# Antibody Fv designs against a DUF1858 domain-containing protein

The target is a DUF1858 domain-containing protein from Aquificaceae.

Target sequence (residues unprefixed): MTTIKITDDILLKELFELFPEARDILKEHGYSKIVELDIEDVVVDKLSLKGFLRLAGVGEEEFGSVVREIQSLYNKKLEEL

Starting Fv (heavy chain H:, light chain L:, each numbered sequentially): VH: QVQLQESGPGLVAPSQSLSITCTVSGFLPSNDYDNWVRQPPGKGLEWLGMITTGGSTYYNSALKSRLSISKDNSKSQVFLKMNSLHTDDTARYYCARETELLFDYWGQGTTLTVSS VL: DIVLTQSPASLSASVGETVTITCRASGNVAKIFAWYQQKQGKSPQLLVYYGSHLADGVPSRFSGSGSGTQYSLKINSLQPEDFGSYYCQHDLGYIITFGGGTKLEIK

This is the structural model for those sequences.
Amino acid sequence: MTTIKITDDILLKELFELFPEARDILKEHGYSKIVELDIEDVVVDKLSLKGFLRLAGVGEEEFGSVVREIQSLYNKKLEEL
Amino acid sequence: QVQLQESGPGLVAPSQSLSITCTVSGFLPSNDYDNWVRQPPGKGLEWLGMITTGGSTYYNSALKSRLSISKDNSKSQVFLKMNSLHTDDTARYYCARETELLFDYWGQGTTLTVSS
Amino acid sequence: DIVLTQSPASLSASVGETVTITCRASGNVAKIFAWYQQKQGKSPQLLVYYGSHLADGVPSRFSGSGSGTQYSLKINSLQPEDFGSYYCQHDLGYIITFGGGTKLEIK
């Protein structure tokens, strides 16, 4: 089973194309406000995962934890296919 | 290293058209947007418009009828055209590259004087 | 469209003082908000992004704060190289707005 390594440098549009469910994960990390303010298109079009996490106020020491959560759920999705 | 440089005519008569070229060099992120900003002498910054990676354009609503932005990706050039010039268009014109919602890279700017 | 009201328009201060520049947005800008410094005769340079993050190479005497509609730039212990103009900026992706600017002059 081949998986792609997700890093915090990934563009959000690439992340959501690769793993659409990442959007729901990011809602727990401030993405709900992006949806509420109706600016999702801009954020997805212009920001990396790291850029979004900075905008959302997530501490840089927590970036690895968020990436590992996304990676883990992505790997589980691939195993179910 | 990313560098931007504007080139333009310097002096233009009223009612004529302006054409400015922004040449971009260096390594670039894949999701960059190019913007035009001007600054009249002694005054603030005024955003003119942008062109997206995919070629869509957006303009300052007050100037939209006179502006056209285009690009040539094979030459890494972005173009600003402005029609029907008047003396109020005298300014320094900058191109700036937007990455991650930020204007990280600015050219030196080129001065346009509109005078008869 | 979002309007940015920047104040003061000009400010005189001495080396070593602490100054604060403010910018109010006409609507919530969600910390998609930046500050730029422009020294006389030079291009603008990014100072602060996403409301509070310092750009690379910016001294720690600069700080940005704010959320929603109210944002501030603070310069502690003002240095001679800090004189120039400062602009707030907001970007909702496809419409960019600059504040009117603050000219910071040595007293």
């Amino acid at each position: 089973m081949t998986t792609i390594k997700i890093t915090d440098d990934i563009l959000l549009k690439e992340l959501f194309e690769l793993f659409p469910e990442a959007r729901d994960i990011l809602k727990e990390h401030g993405y709900s406000k992006i949806v509420e303010l109706d600016i999702e298109d801009v954020v997805v079009d212009k920001l990396s995962l790291k850029g979004f996490l900075r905008l959302a106020g997530v501490g840089e020491e927590e970036f690895g934890s968020v990436v590992r959560e996304i990676q883990s759920l992505y790997n589980k999705k691939l195993e179910e296919l | 290293q990313v560098q931007l440089q504007e080139s333009g005519p310097g002096l233009v008569a009223p009612s004529q058209s302006l054409s400015i070229t922004c040449t971009v060099s260096g390594f670039l992120p894949s999701n960059d947007y190019d913007n035009w900003v001007r600054q009249p002498p002694g005054k603030g910054l005024e955003w003119l418009g942008m062109i997206t990676t995919g070629g869509s354009t957006y303009y300052n609503s007050a100037l939209k009828s006179r502006l056209s932005i285009s690009k040539d990706n094979s030459k890494s050039q972005v173009f600003l055209k402005m029609n029907s010039l008047h003396t109020d268009d005298t300014a320094r014109y900058y191109c700036a590259r937007e990455t991650e919602l930020l204007f990280d890279y600015w050219g030196q700017g080129t001065t346009l004087t509109v005078s008869s | 469209d979002i309007v940015l009201t920047q104040s003061p328009a000009s400010l005189s201060a001495s080396v070593g003082e602490t100054v604060t520049i403010t910018c109010r947005a006409s609507g919530n800008v969600a910390k998609i908000f930046a500050w730029y410094q422009q020294k006389q005769g030079k291009s603008p340079q990014l100072l602060v992004y996403y409301g509070s993050h310092l750009a690379d190479g910016v001294p720690s005497r600069f700080s940005g704060s704010g959320s929603g509609t109210q944002y501030s730039l603070k310069i502690n212990s003002l240095q001679p190289e800090d004189f120039g103009s400062y602009y707030c900026q907001h970007d909702l992706g496809y419409i960019i707005t600059f504040g009117g600017g603050t000219k910071l002059e040595i007293k």

All structures and outcomes here are computed predictions, not laboratory measurements.

1. L:S52N/L:D91E/L:Y94F alters the starting design, the first template. In CDR-L3, L:Asp91 forms a salt bridge with Lys46 and L:Tyr94 hydrogen-bonds to Asp45, while L:Ser52 in CDR-L2 has no lasting contact. Predicted affinity improves, and the variant becomes the template. L:Glu91 keeps the bridge and adds packing against Val42 and Lys46. L:Phe94 lies across Asp41, Val42, Asp45 and Lys46, H:Tyr33 gains a hydrogen bond to the Asp45 backbone, and L:Asn52 stays uninvolved. Closer packing on this helical patch probably helps, though no substitution is isolated.

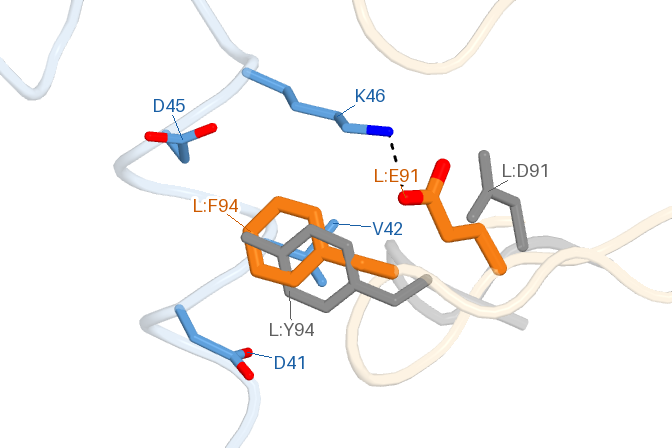
L:Y94F and L:D91E beside Asp41, Val42, Asp45 and Lys46, with old side chains gray, new ones orange and target residues blue. Only one of the repeated predictions is pictured each time, with dashes for its possible hydrogen bonds; a bond that most other predictions lack is treated as absent in the text.

2. H:T53P/L:K31N replaces H:Thr53 in CDR-H2, which has no stable contact, and L:Lys31 in CDR-L1, which grazes Leu55. Against the template, the variant is predicted to bind tighter, and both substitutions carry forward. H:Pro53 remains out of contact and L:Asn31 still only grazes Leu55, so the contacts do not explain the gain.

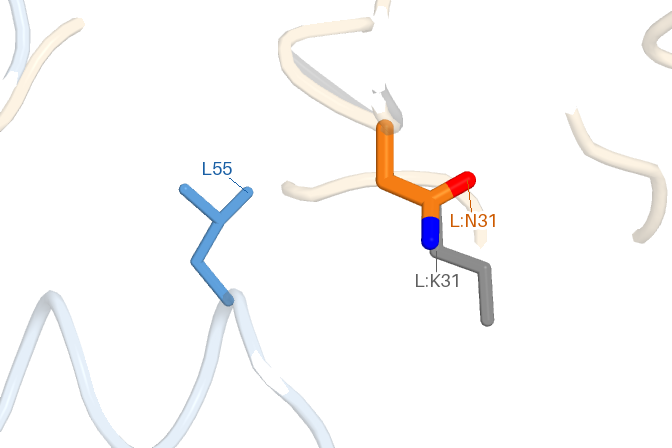
L:K31N beside Leu55.

3. H:L101P/L:Y50H/L:F94Y changes H:Leu101 in CDR-H3, which rests on Lys46 and Leu47; L:Tyr50 in CDR-L2, which covers Gly51, Arg54 and Leu55; and L:Phe94, on the Asp41–Lys46 patch. According to the prediction, this makes the binder far worse at holding the target, and the template stays. No reliable binding mode emerges. The starting design accommodates tyrosine at L:94, so a proline-constrained loop or the smaller, more polar ring at L:50 is the likelier cause.

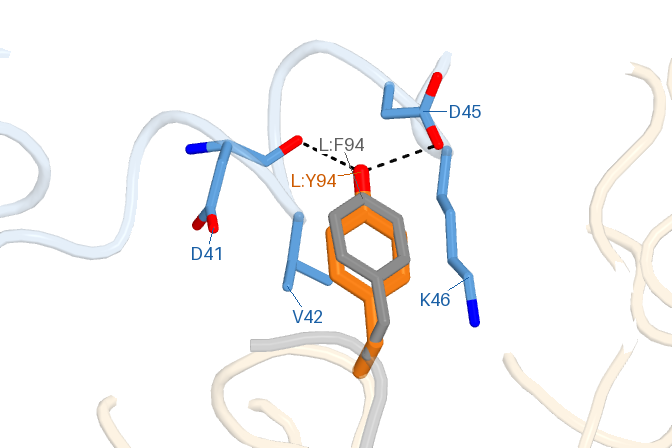
L:F94Y with Asp41, Val42, Asp45 and Lys46.

4. H:E100S/L:Y50T/L:E91D shortens L:Tyr50 on the Gly51–Leu55 surface, L:Glu91 at Val42 and Lys46, and H:Glu100 in CDR-H3. The last sits against loop residues Leu47 and Ser48, hydrogen-bonding to the serine's side chain and backbone. We would expect binding far weaker than the template's, and the variant is dropped. Its placement on the target is uncertain. Aspartate at L:91 bridges Lys46 in the starting design, which casts more suspicion on the other substitutions.

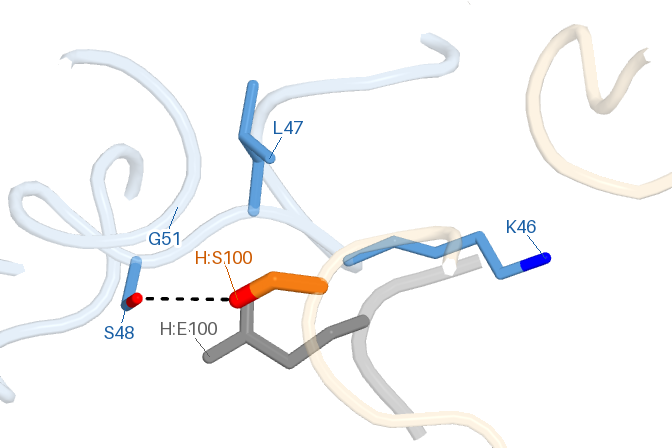
H:E100S with Lys46, Leu47, Ser48 and Gly51.

5. H:E98N/L:N28M/L:F94E replaces H:Glu98 in CDR-H3, which packs and forms a salt bridge with Lys46; L:Asn28 in CDR-L1, which touches Leu37; and L:Phe94, on the Asp41–Lys46 patch. This binder underperforms the template by a wide margin in the prediction and is set aside. H:Asn98 only brushes Lys46, while L:Met28 and L:Glu94 hold no contact. H:Tyr33 also loses its bonds to Asp45, and L:Glu91 leaves Val42. Removing a charge partner of Lys46 and placing a carboxylate near Asp41 and Asp45 are both plausible costs.

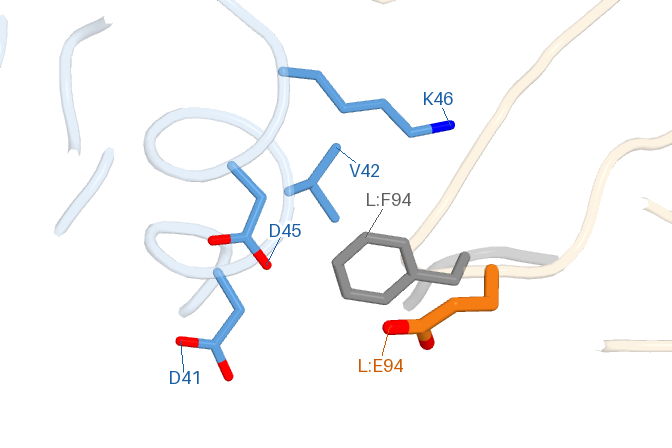
L:F94E with Asp41, Val42, Asp45 and Lys46.

6. H:N31D/H:Y33K puts charges into CDR-H1. H:Asn31 touches Leu11 and hydrogen-bonds to Lys13 and the Asp45 backbone, while H:Tyr33 bonds to Asp45 and leans on Lys46. The computed result is a large regression, leaving the template in place. The complex has no dependable predicted arrangement. Although the new charges look complementary to Lys13 and Asp45, aspartate cannot donate the amide's hydrogen bond, and lysine brings a like charge toward Lys46 in place of a ring.

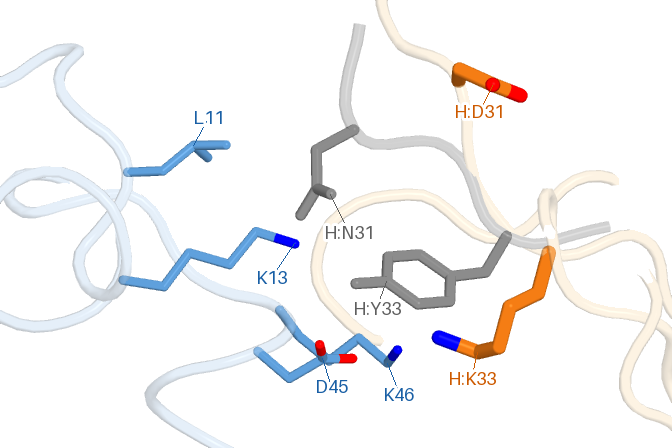
H:Y33K and H:N31D with Leu11, Lys13, Asp45 and Lys46.

7. H:N31M/H:E100Y/L:F94E removes the H:Asn31 amide at Lys13 and Asp45, the H:Glu100 carboxylate at Ser48, and the L:Phe94 ring on the Asp41–Lys46 patch. Predicted affinity worsens sharply, and nothing carries forward. The antibody finds no well-defined position. Methionine cannot replace the amide's bonds, tyrosine may fit the Ser48 loop poorly, and glutamate again faces an acidic patch, so any could contribute.

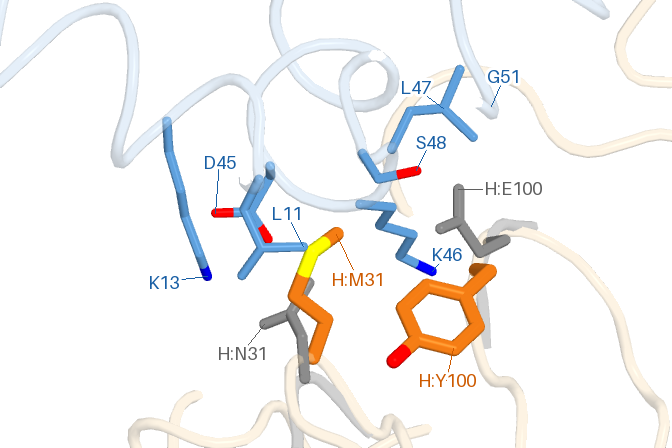
H:E100Y and H:N31M overlaid on the template's pose, with Leu11, Lys13, Asp45, Lys46, Leu47, Ser48 and Gly51.

8. H:Y33W/H:L101A enlarges the ring that meets Asp45 and Lys46 and trims the leucine resting on Lys46 and Leu47. Variant and template are predicted to bind about the same, so the template is kept. H:Trp33 packs against Asp45 and Lys46 without the hydrogen bonds, and H:Ala101 reaches only Lys46. H:Glu98 loses packing on Lys46, as does H:Glu100 on Leu47. Meanwhile L:Ala30 gains Leu37 and Ile39, and L:Ile32 gains Ile39, which may offset the losses.

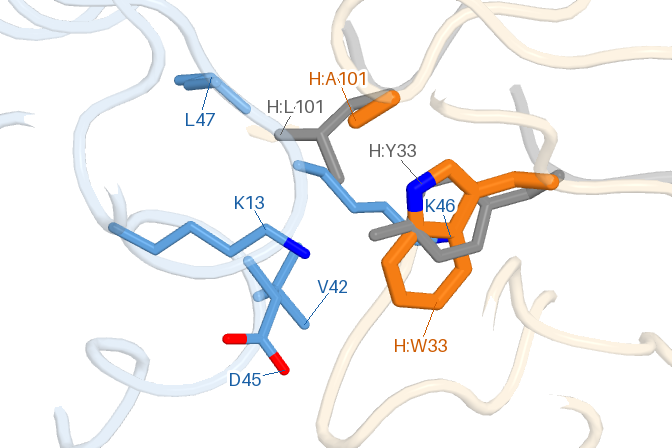
H:Y33W and H:L101A with Lys13, Val42, Asp45, Lys46 and Leu47.

9. H:N31D/L:F94L changes the amide that meets Leu11, Lys13 and Asp45, and the ring spanning Asp41 to Lys46. The prediction has this binder worse at holding the target, and it is not adopted. H:Asp31 forms a salt bridge with Lys13 but gives up Leu11 and the Asp45 backbone, and L:Leu94 reaches only Lys46. H:Tyr33 loses the Asp45 side chain and L:Glu91 loses Val42. The new ion pair apparently cannot make up for these losses.

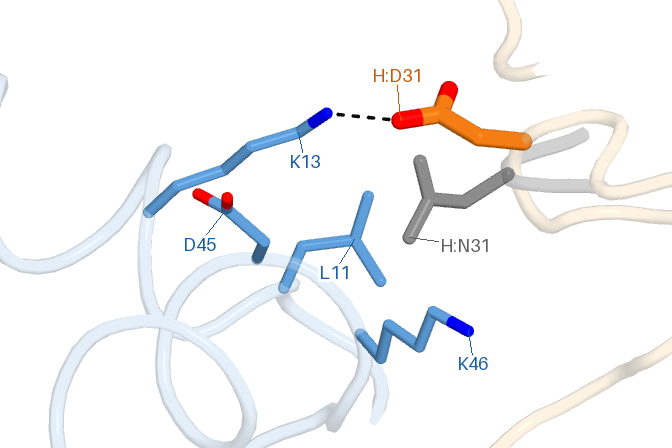
H:N31D with Leu11, Lys13, Asp45 and Lys46.

10. H:N31S/H:E100D shortens H:Asn31, at Leu11, Lys13 and Asp45, and H:Glu100, at Leu47 and Ser48. Expected binding is much weaker than that of the template, which stays. H:Asp100 packs less on Ser48 but keeps its hydrogen bonds there and its Leu47 contact, whereas H:Ser31 engages nothing consistently. That points toward the lost asparagine, without isolating it.

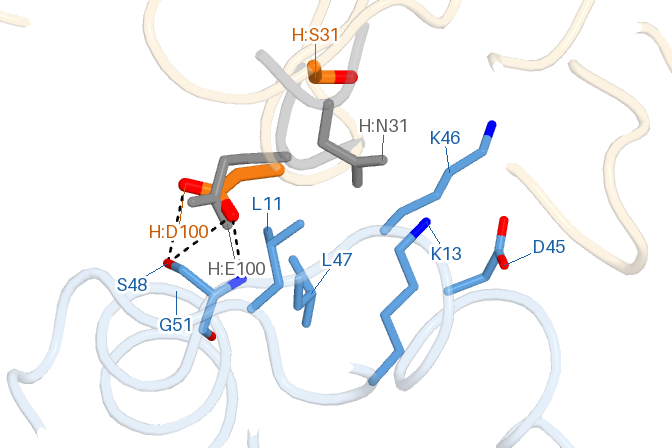
H:E100D and H:N31S with Leu11, Lys13, Asp45, Lys46, Leu47, Ser48 and Gly51.

11. L:V29L/L:F33L changes two CDR-L1 residues with no persistent target contact. The binder is predicted to outperform the template and takes its place. Neither leucine engages the target, but L:Asn31, between them, now hydrogen-bonds to the Leu55 backbone. Repacking beneath the loop may position that asparagine better.

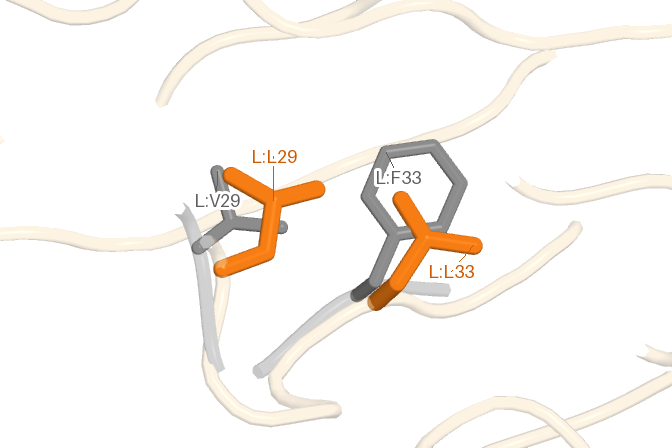
L:V29L and L:F33L, with no target residue close enough to draw.

12. H:Y33I/L:Y50G/L:E91D replaces H:Tyr33 at Asp45 and Lys46, L:Glu91 at Val42 and Lys46, and L:Tyr50, which now covers Leu47 as well as Gly51, Arg54 and Leu55. The modelled result is a steep regression, and the variant is discarded. No trustworthy complex is obtained. Losing both rings probably strips away too much packing, since glycine offers no side chain and isoleucine lacks tyrosine's reach.

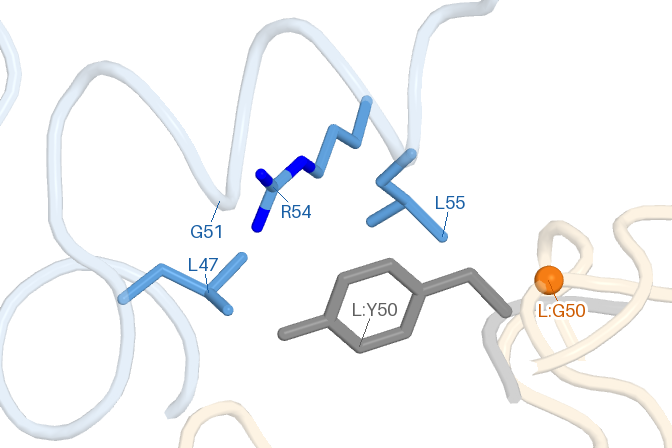
L:Y50G with Leu47, Gly51, Arg54 and Leu55.

13. H:Y33W/H:L101D/L:I32L changes H:Tyr33 at Asp45 and Lys46, H:Leu101 at Lys46 and Leu47, and L:Ile32 in CDR-L1, which rests on Leu55. Computed affinity falls greatly, so the template stands. The binding mode is unresolved. Tryptophan is tolerated alongside H:Ala101 in variant 8, suggesting that the trouble is a charge against hydrophobic Leu47 or the altered branching at L:32.

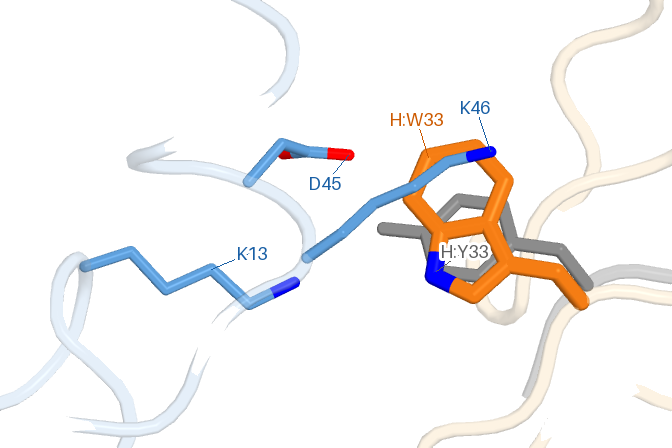
H:Y33W overlaid on the template's pose, with Lys13, Asp45 and Lys46.

14. H:Y33R/H:E100L replaces the side chains that hydrogen-bond to Asp45 and Ser48. Compared with the template, the variant is predicted to bind far more weakly and is not kept. It has no convincing placement. Leucine's side chain cannot bond to Ser48, and arginine, like the earlier lysine at H:33, may be repelled by Lys46.

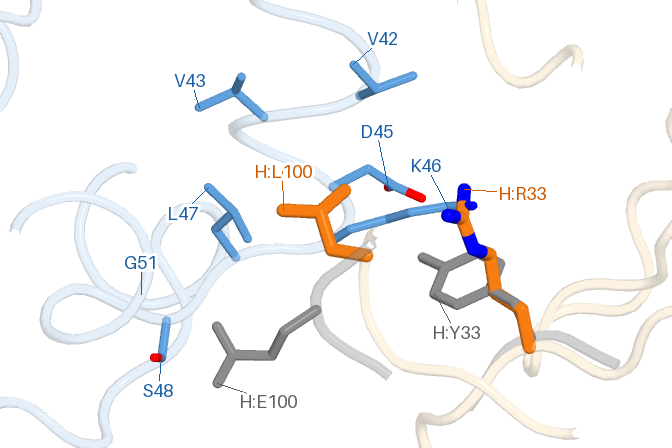
H:E100L and H:Y33R overlaid on the template's pose, with Val42, Val43, Asp45, Lys46, Leu47, Ser48 and Gly51.

15. H:E100N/L:Y50S/L:G93I changes H:Glu100 at Leu47 and Ser48, L:Tyr50 across Leu47 and the Gly51–Leu55 surface, and L:Gly93 in CDR-L3, which skims Asp41 and Val42. By the prediction, the binder holds the target much less well, and the template remains. H:Asn100 keeps Leu47 and the Ser48 hydrogen bonds, adding a backbone-to-backbone bond with Lys46. L:Ser50 retains only Leu55, L:Ile93 merely brushes Val42, and H:Tyr33 loses the Asp45 side chain. The missing L:50 ring is a likely contributor.

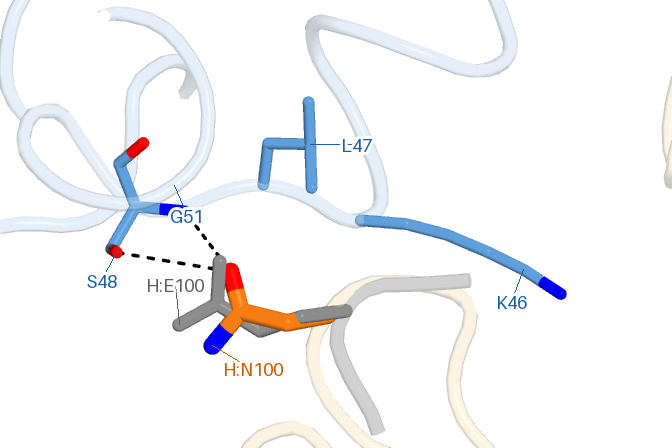
H:E100N with Lys46, Leu47, Ser48 and Gly51.

The best design is variant 11, carrying H:T53P and L:V29L/L:K31N/L:F33L/L:S52N/L:D91E/L:Y94F. Its interface is confidently modelled, and it is predicted to bind far better than the starting design.

Final sequence: VH: QVQLQESGPGLVAPSQSLSITCTVSGFLPSNDYDNWVRQPPGKGLEWLGMITPGGSTYYNSALKSRLSISKDNSKSQVFLKMNSLHTDDTARYYCARETELLFDYWGQGTTLTVSS VL: DIVLTQSPASLSASVGETVTITCRASGNLANILAWYQQKQGKSPQLLVYYGNHLADGVPSRFSGSGSGTQYSLKINSLQPEDFGSYYCQHELGFIITFGGGTKLEIK

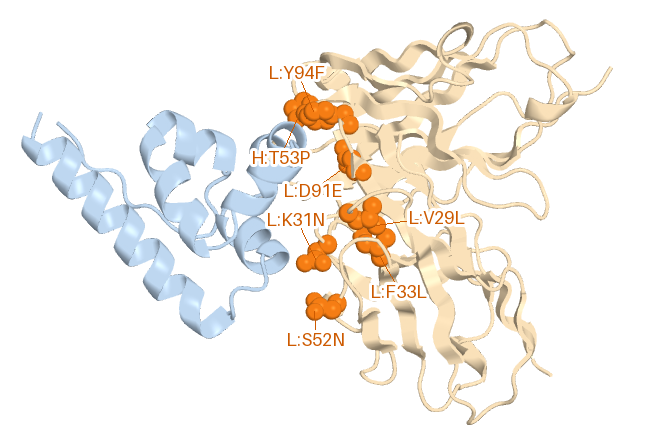
The whole final complex, with the target pale blue, the binder pale orange and side chains that differ from the start as orange spheres.

The predictions favor a binder built around Lys46, with glutamates at H:98 and L:91 pairing with its charge and H:Tyr33, H:Leu101 and L:Phe94 packing against it. They favor phenylalanine at L:94 to span the Asp41–Lys46 patch, and a ring at H:33, where tyrosine also bonds to Asp45. Asparagine suits H:31, linking Leu11, Lys13 and the Asp45 backbone. The Ser48 loop calls for a hydrogen-bond acceptor at H:100, and glutamate is the best-supported choice.

Around Arg54 and Leu55, the favored arrangement is broad coverage by L:Tyr50, supported by L:Ile32 and by backbone hydrogen bonds from L:Asn31 and L:His53. L:Asn28 adds a contact with Leu37, and noncontact CDR-L1 positions appear worth tuning.

The predictions discourage positive charge at H:33, negative charge at L:94, proline or aspartate at H:101, smaller residues at L:50, and replacing H:Asn31 or H:Glu100. These warnings all come from combined substitutions, so the cost of each alone remains uncertain.